Side chains at the interface of a minibinder and Excise

The starting design is a 92-residue minibinder that rests its third and fourth helices against a mostly helical patch of its target, Excise. All structures and binding changes here are computed by a model, not measured.

Target sequence: MQQHTSNEPFLMTLEDFAREAQVSLATARYWRQVGYGPRYARIGRRVMVQREEAREWLRQQFREA

Starting binder: SDAGVPPAELGRIVERSGRRTLREETGLTRRERRVVRRIVRRAVQAIRERGMSLLDAFVLALEENAEEVNEAVIEVFAEIVIRVTEEVRRLQ

A model of the two together, with the target as the first chain:
Amino acid sequence: MQQHTSNEPFLMTLEDFAREAQVSLATARYWRQVGYGPRYARIGRRVMVQREEAREWLRQQFREA
Amino acid sequence: SDAGVPPAELGRIVERSGRRTLREETGLTRRERRVVRRIVRRAVQAIRERGMSLLDAFVLALEENAEEVNEAVIEVFAEIVIRVTEEVRRLQ
Repeated sequence: MQQHTSNEPFLMTLEDFAREAQVSLATARYWRQVGYGPRYARIGRRVMVQREEAREWLRQQFREA
Repeated sequence: SDAGVPPAELGRIVERSGRRTLREETGLTRRERRVVRRIVRRAVQAIRERGMSLLDAFVLALEENAEEVNEAVIEVFAEIVIRVTEEVRRLQ
């Protein structure tokens, strides 16, 4: 089942996630280290997040605010 | 979360854990140690003065110092947060 829309890739980097969450890369790295945020995965030398999971996690933060 | 711990007590726990963690960490440069101390002090201030959560206080302190933060510094203050979280859990 396709989980992303249009021409966007299935995965995003940690840098992309930080940008979408409007936090610094340092904050995103900190979140990962403490286990806060969407599911993070190391794929090769990069930390990645599934794009749809990141966006759902972000939506959840707004509903709870 | 840290909802059951008064800000003053949480601040004290963070300070103690920060000193202990820095004492144990032998791989940091002098500059990196200075940055970690500054972040911890700022986070403690945010906790004590504004009642911020542990997680949010460290985000605030990190963002104010983002230009000086590297991966080694992040690992140390994340370890501090994890240790404090575990200590708070044991108190309850």

The target's Tyr30 lies at the centre, surrounded by binder residues Leu55, Phe58, Val59 and Leu62 from helix 3 and Ile74, Phe77 and Val81 from helix 4. The binder's Glu63 hydrogen-bonds to target Ser24 and Thr27, while its Ala78 meets target Gln33. Each step mutates the incumbent, the best binder design so far.

Step 1. Should we expect L54E/V81W to leave binding intact, or change it?

Result: Change it, for the worse, by prediction. The binder's Leu54 only grazes target Tyr30, whereas Val81 fits against target Tyr30 and Val34. The variant has no reliable pose. Tryptophan may be too bulky here, though the new charge could also contribute.

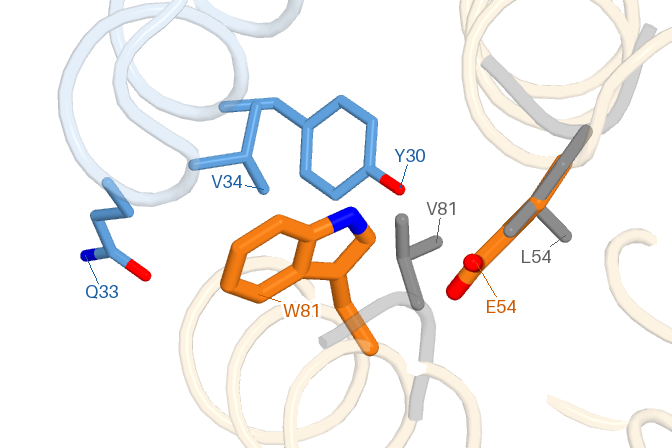
V81W and L54E near target Tyr30, Gln33 and Val34, with old side chains gray, new ones orange and target residues blue. Dashes in these pictures mark polar contacts in a single prediction; the description keeps to bonds found in a majority of the models.

Step 2. Would L62Q/I82V be expected to bind less well than the incumbent?

Result: Yes, weaker binding is predicted. The binder's Leu62 lies across target Ala26, Thr27 and Tyr30, while Ile82 skims target Gln33 and Val34. The new contacts are uncertain, but polar glutamine plausibly suits that packed position poorly.

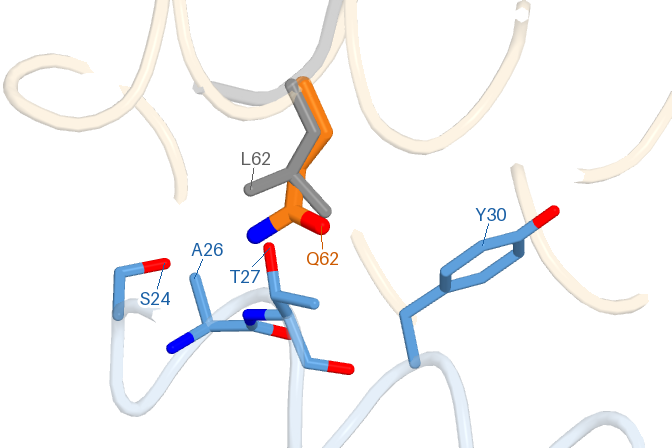
L62Q laid onto the incumbent's pose, beside target Ser24, Ala26, Thr27 and Tyr30.

Step 3. Compared with the incumbent, does E63Q/V69M improve predicted binding?

Result: No, predicted binding declines, and the binder cannot be placed with confidence. Glutamine lacks the charge of Glu63 and may accept hydrogen bonds from target Ser24 and Thr27 less strongly. However, the binder's loop residue Val69, brushing target Ala26, changes too.

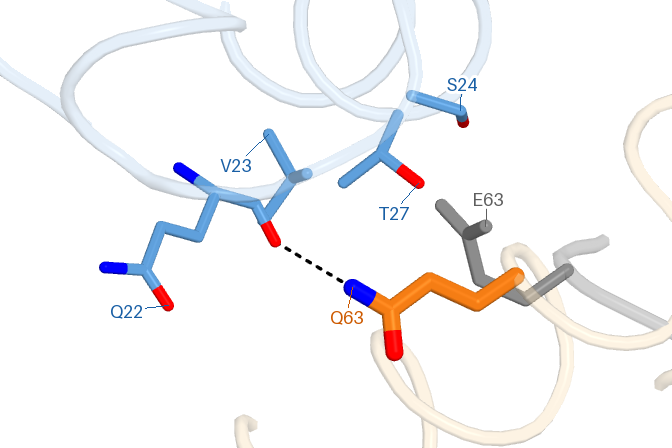
E63Q with target Gln22, Val23, Ser24 and Thr27.

Step 4. True or false: E63H/A78Y is predicted to make this a weaker binder.

Result: True, it is predicted to weaken. Histidine may not reproduce the hydrogen bonds of the binder's Glu63, and tyrosine may not fit where Ala78 meets target Gln33. Without a dependable pose, either could be responsible.

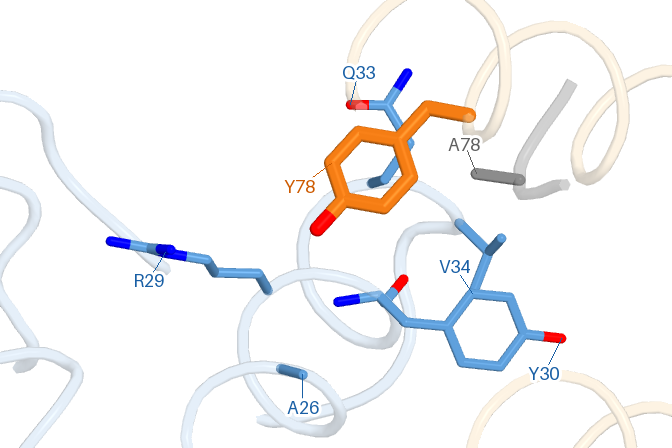
A78Y among target Ala26, Arg29, Tyr30, Gln33 and Val34.

Step 5. Should we expect L62N/E63Y to preserve binding, or alter it?

Result: Alter it, for the worse, in the model. These helix 3 neighbours both contact target Thr27, one by packing and one by hydrogen bonding. No convincing arrangement emerges, perhaps because both interactions suffer. The starting design remains the incumbent.

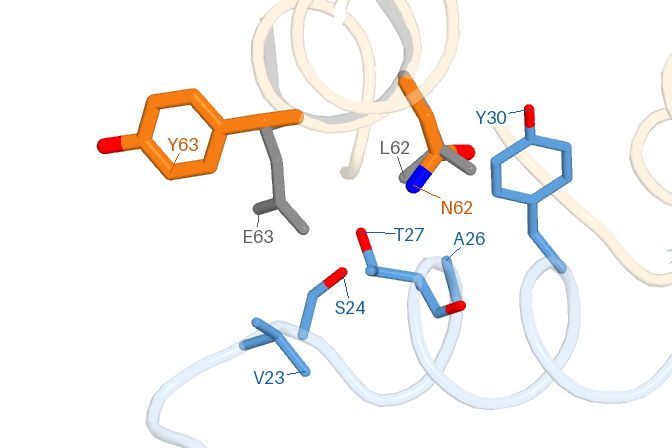
E63Y and L62N superimposed on the incumbent's pose, near target Ser24, Ala26, Thr27 and Tyr30.

Step 6. Would weaker binding be expected from E75S/F77L than from the incumbent?

Result: No, far better binding is predicted. On helix 4, Glu75 hardly reaches target Gln33, but Ser75 hydrogen-bonds to it. Leu77 meanwhile loses the steady contact Phe77 has with target Tyr30. The gain could reflect the new bond or relief of crowding around the tyrosine. Both mutations carry forward.

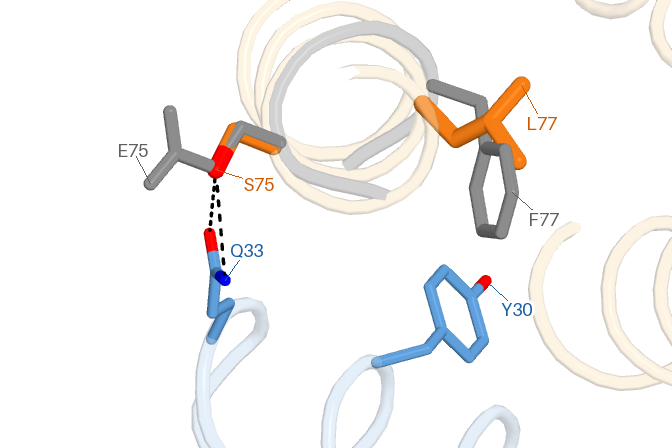
E75S and F77L with target Tyr30 and Gln33.

Step 7. Against this new incumbent, is E63Y/V81I predicted to bind better?

Result: No, predicted binding falls sharply, leaving no trustworthy pose. Tyrosine removes the carboxylate that engages target Ser24 and Thr27, and isoleucine adds bulk beside target Tyr30 and Val34. The first change is chemically more drastic, but neither is tested alone.

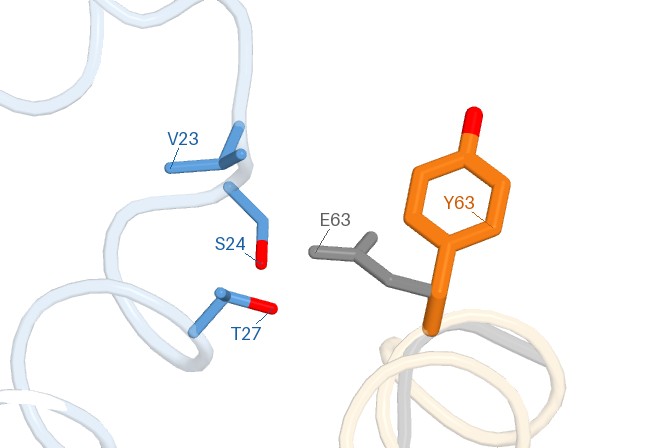
E63Y overlaid on the incumbent's pose, by target Val23, Ser24 and Thr27.

Step 8. True or false: L55R/E63Y weakens predicted binding.

Result: True, modelled binding becomes much weaker. The binder's Leu55 nestles against target Tyr30 and Tyr36. Arginine brings length and charge to that spot, probably compounding the loss of Glu63, although the variant's placement is unresolved.

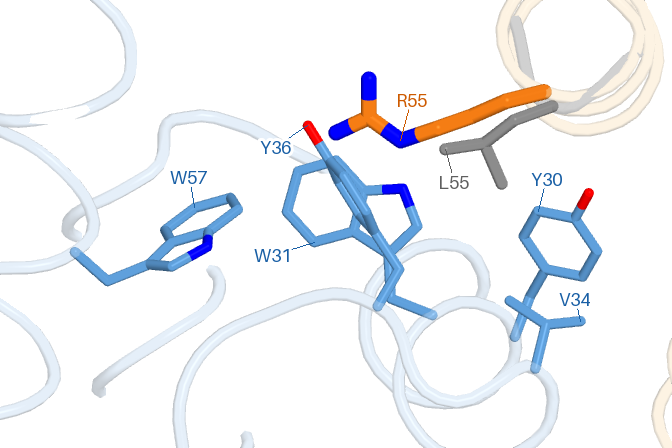
L55R laid onto the incumbent's pose, among target Tyr30, Trp31, Val34, Tyr36 and Trp57.

Step 9. Should we expect L55F to leave binding intact, or change it?

Result: Change it, greatly for the worse, by prediction. This helix 3 mutation alone leaves the model without a credible complex. Since phenylalanine is also hydrophobic, the space beside target Tyr30 and Tyr36 seems to require leucine's size or shape.

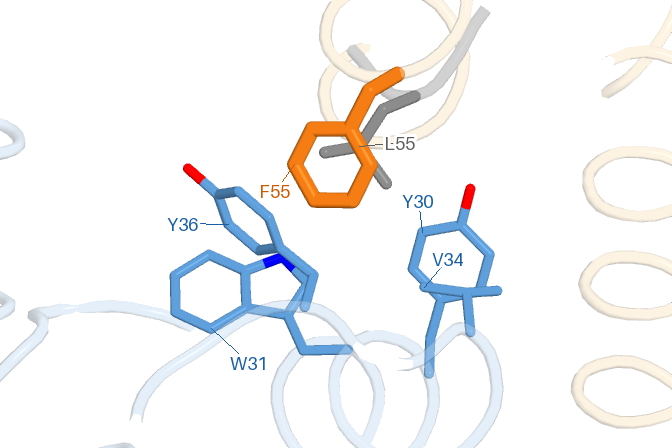
L55F with target Tyr30, Trp31, Val34 and Tyr36.

Step 10. Would I82W be expected to bind less well than the incumbent?

Result: Yes, much weaker binding is predicted. In the incumbent, Ile82 on helix 4 rests against target Val34. Trp82 instead hydrogen-bonds to the backbone of target Gln33, a residue the binder's Ile74 now also contacts. These gains do not explain the decline; the lost hydrophobic fit may matter more.

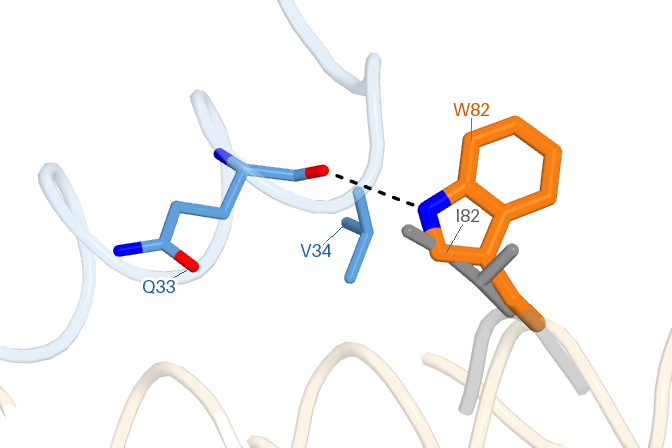
I82W beside target Gln33 and Val34.

Step 11. Compared with the incumbent, does I74V/L77I improve modelled binding?

Result: Yes, predicted binding improves. The smaller Val74 keeps the contacts with target Ala26, Arg29 and Tyr30, and Ile77 restores packing against that tyrosine. Elsewhere, the binder's Glu63 gains packing with target Ser24, while its Leu62 leaves target Ala26, suggesting a subtle reseating. Both mutations are kept.

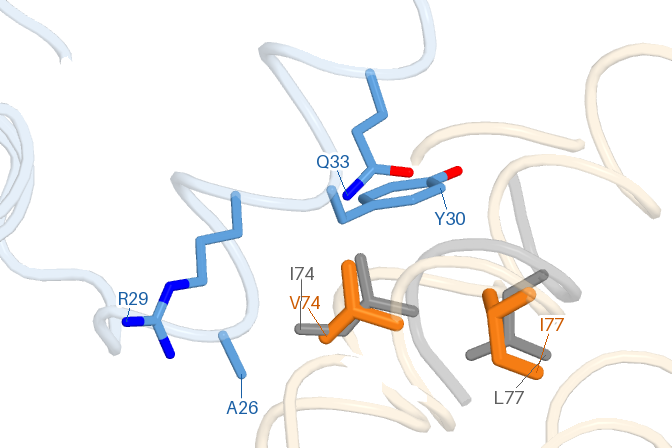
I74V and L77I facing target Ala26, Arg29, Tyr30 and Gln33.

Step 12. True or false: S75D is predicted to make this a weaker binder.

Result: False, computed binding barely shifts. By now the binder's Ser75 only brushes target Gln33. Asp75 forms a hydrogen bond there without evident benefit, which cautions against crediting that bond for step 6. Serine stays.

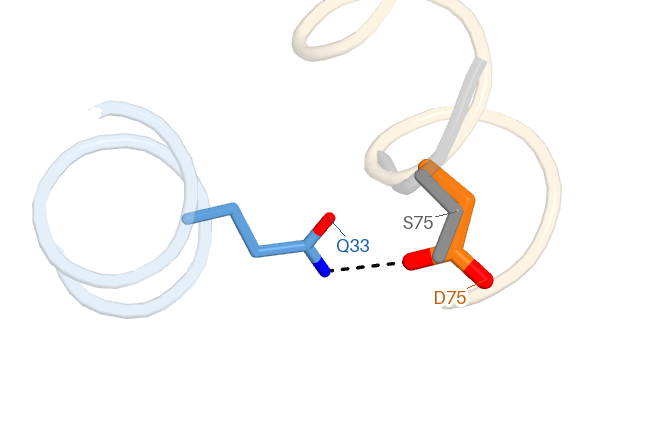
S75D next to target Gln33.

Step 13. Should we expect V74L/A78M to preserve binding, or alter it?

Result: Alter it, with a large predicted loss. The binder's Val74 sits against target Ala26, Arg29 and Tyr30, and its Ala78 against target Gln33. Enlarging both may hold helix 4 away from the target, though no firm pose confirms this.

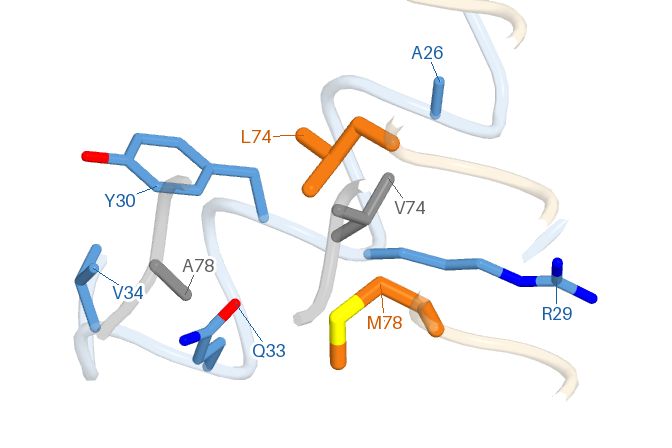
V74L and A78M with target Ala26, Arg29, Tyr30, Gln33 and Val34.

Step 14. Would weaker binding be expected from E63K/E71V than from the incumbent?

Result: Yes, far weaker binding is expected. The binder's Glu71, on helix 4, makes a salt bridge with target Arg29 that valine cannot form. Lysine reverses the charge facing target Ser24 and Thr27. Either change could explain why the variant finds no settled position.

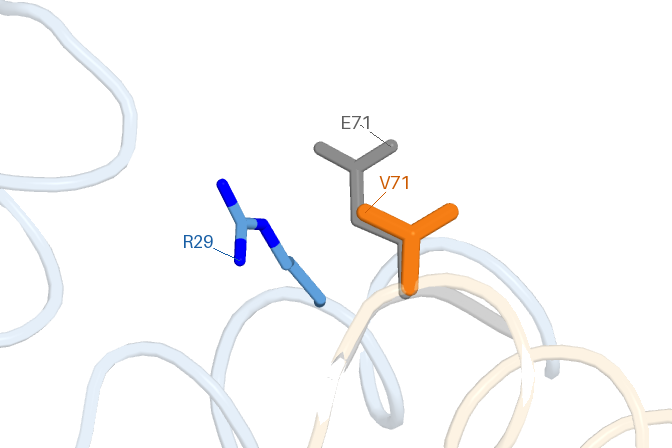
E71V superimposed on the incumbent's pose, beside target Arg29.

Step 15. Set against the incumbent, is A66L/I82T predicted to bind better?

Result: No, modelled binding drops steeply, and the pose becomes uncertain. The binder's Ala66, on helix 3, scarcely meets target Ser24, and its Ile82 now just skims target Gln33 and Val34. Such light contacts explain little, although leucine could crowd the target's loop and threonine offers less hydrophobic surface.

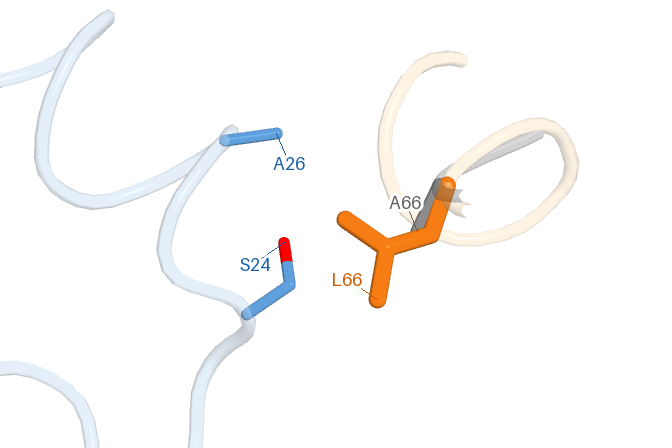
A66L overlaid on the incumbent's pose, near target Ser24 and Ala26.

Step 16. True or false: L55F/E63V weakens computed binding.

Result: True, it is predicted to weaken greatly. The binder's Leu55 lies against target Tyr30 and Tyr36, its backbone now hydrogen-bonding to Tyr30. Valine cannot replace Glu63's side-chain hydrogen bonds. No reliable complex emerges, but L55F alone does similar damage in step 9, so valine's share is unknown.

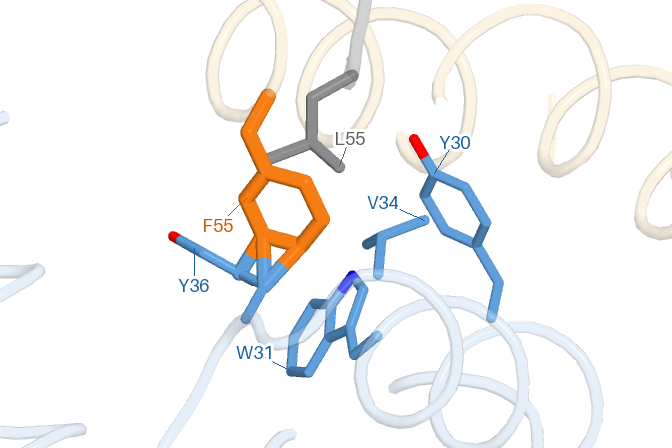
L55F amid target Tyr30, Trp31, Val34 and Tyr36.

Step 17. Should we expect V69A to leave binding intact, or change it?

Result: Change it, for the better, by prediction. In the incumbent, loop residue Val69 presses against target Ala26, whereas Ala69 only grazes it. Reduced contact does not itself explain the gain; perhaps a smaller side chain lets the flanking helices settle more easily. The mutation is kept.

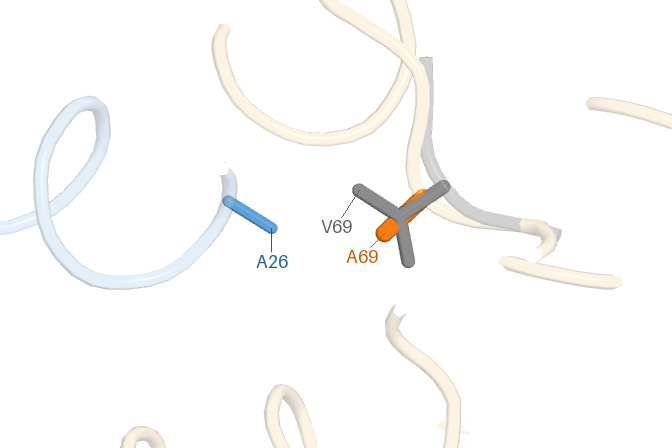
V69A beside target Ala26.

The best design overall carries V69A/I74V/E75S/F77I relative to the start. It is predicted to bind far better, with a confidently modelled interface.

Final binder: SDAGVPPAELGRIVERSGRRTLREETGLTRRERRVVRRIVRRAVQAIRERGMSLLDAFVLALEENAEEANEAVVSVIAEIVIRVTEEVRRLQ

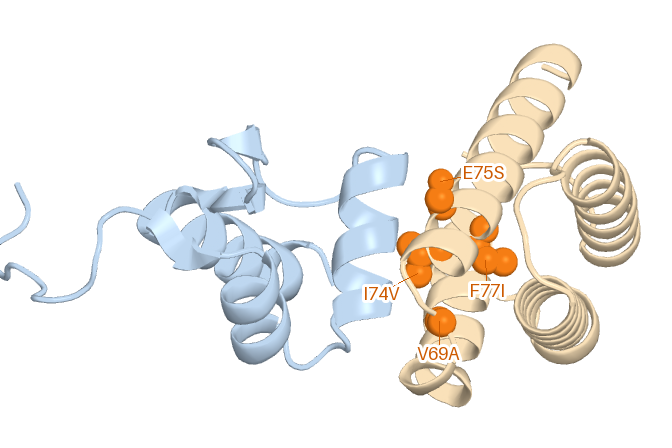
The final complex, with the target pale blue, the binder pale orange and side chains that differ from the start as orange spheres.

What, then, does Excise want from a binder? The predictions favor a close hydrophobic fit around target Tyr30, supplied by binder residues Leu55, Phe58, Val59, Leu62, Val74, Ile77 and Val81. They also favor keeping Glu63 to hydrogen-bond with target Ser24 and Thr27: every variant replacing it fares worse, although each carries a second mutation. The same caveat applies to keeping Glu71 opposite target Arg29 and a small Ala78 against target Gln33.

Elsewhere on the binder, the predictions favor alanine at 69 and the pairing of Val74 with Ile77, and they accept serine or aspartate at 75. The clearest things to avoid are phenylalanine at 55 and tryptophan at 82, each very costly on its own. Paired mutations also argue against polar residues at 62 and added bulk at 66, 74, 78 and 81.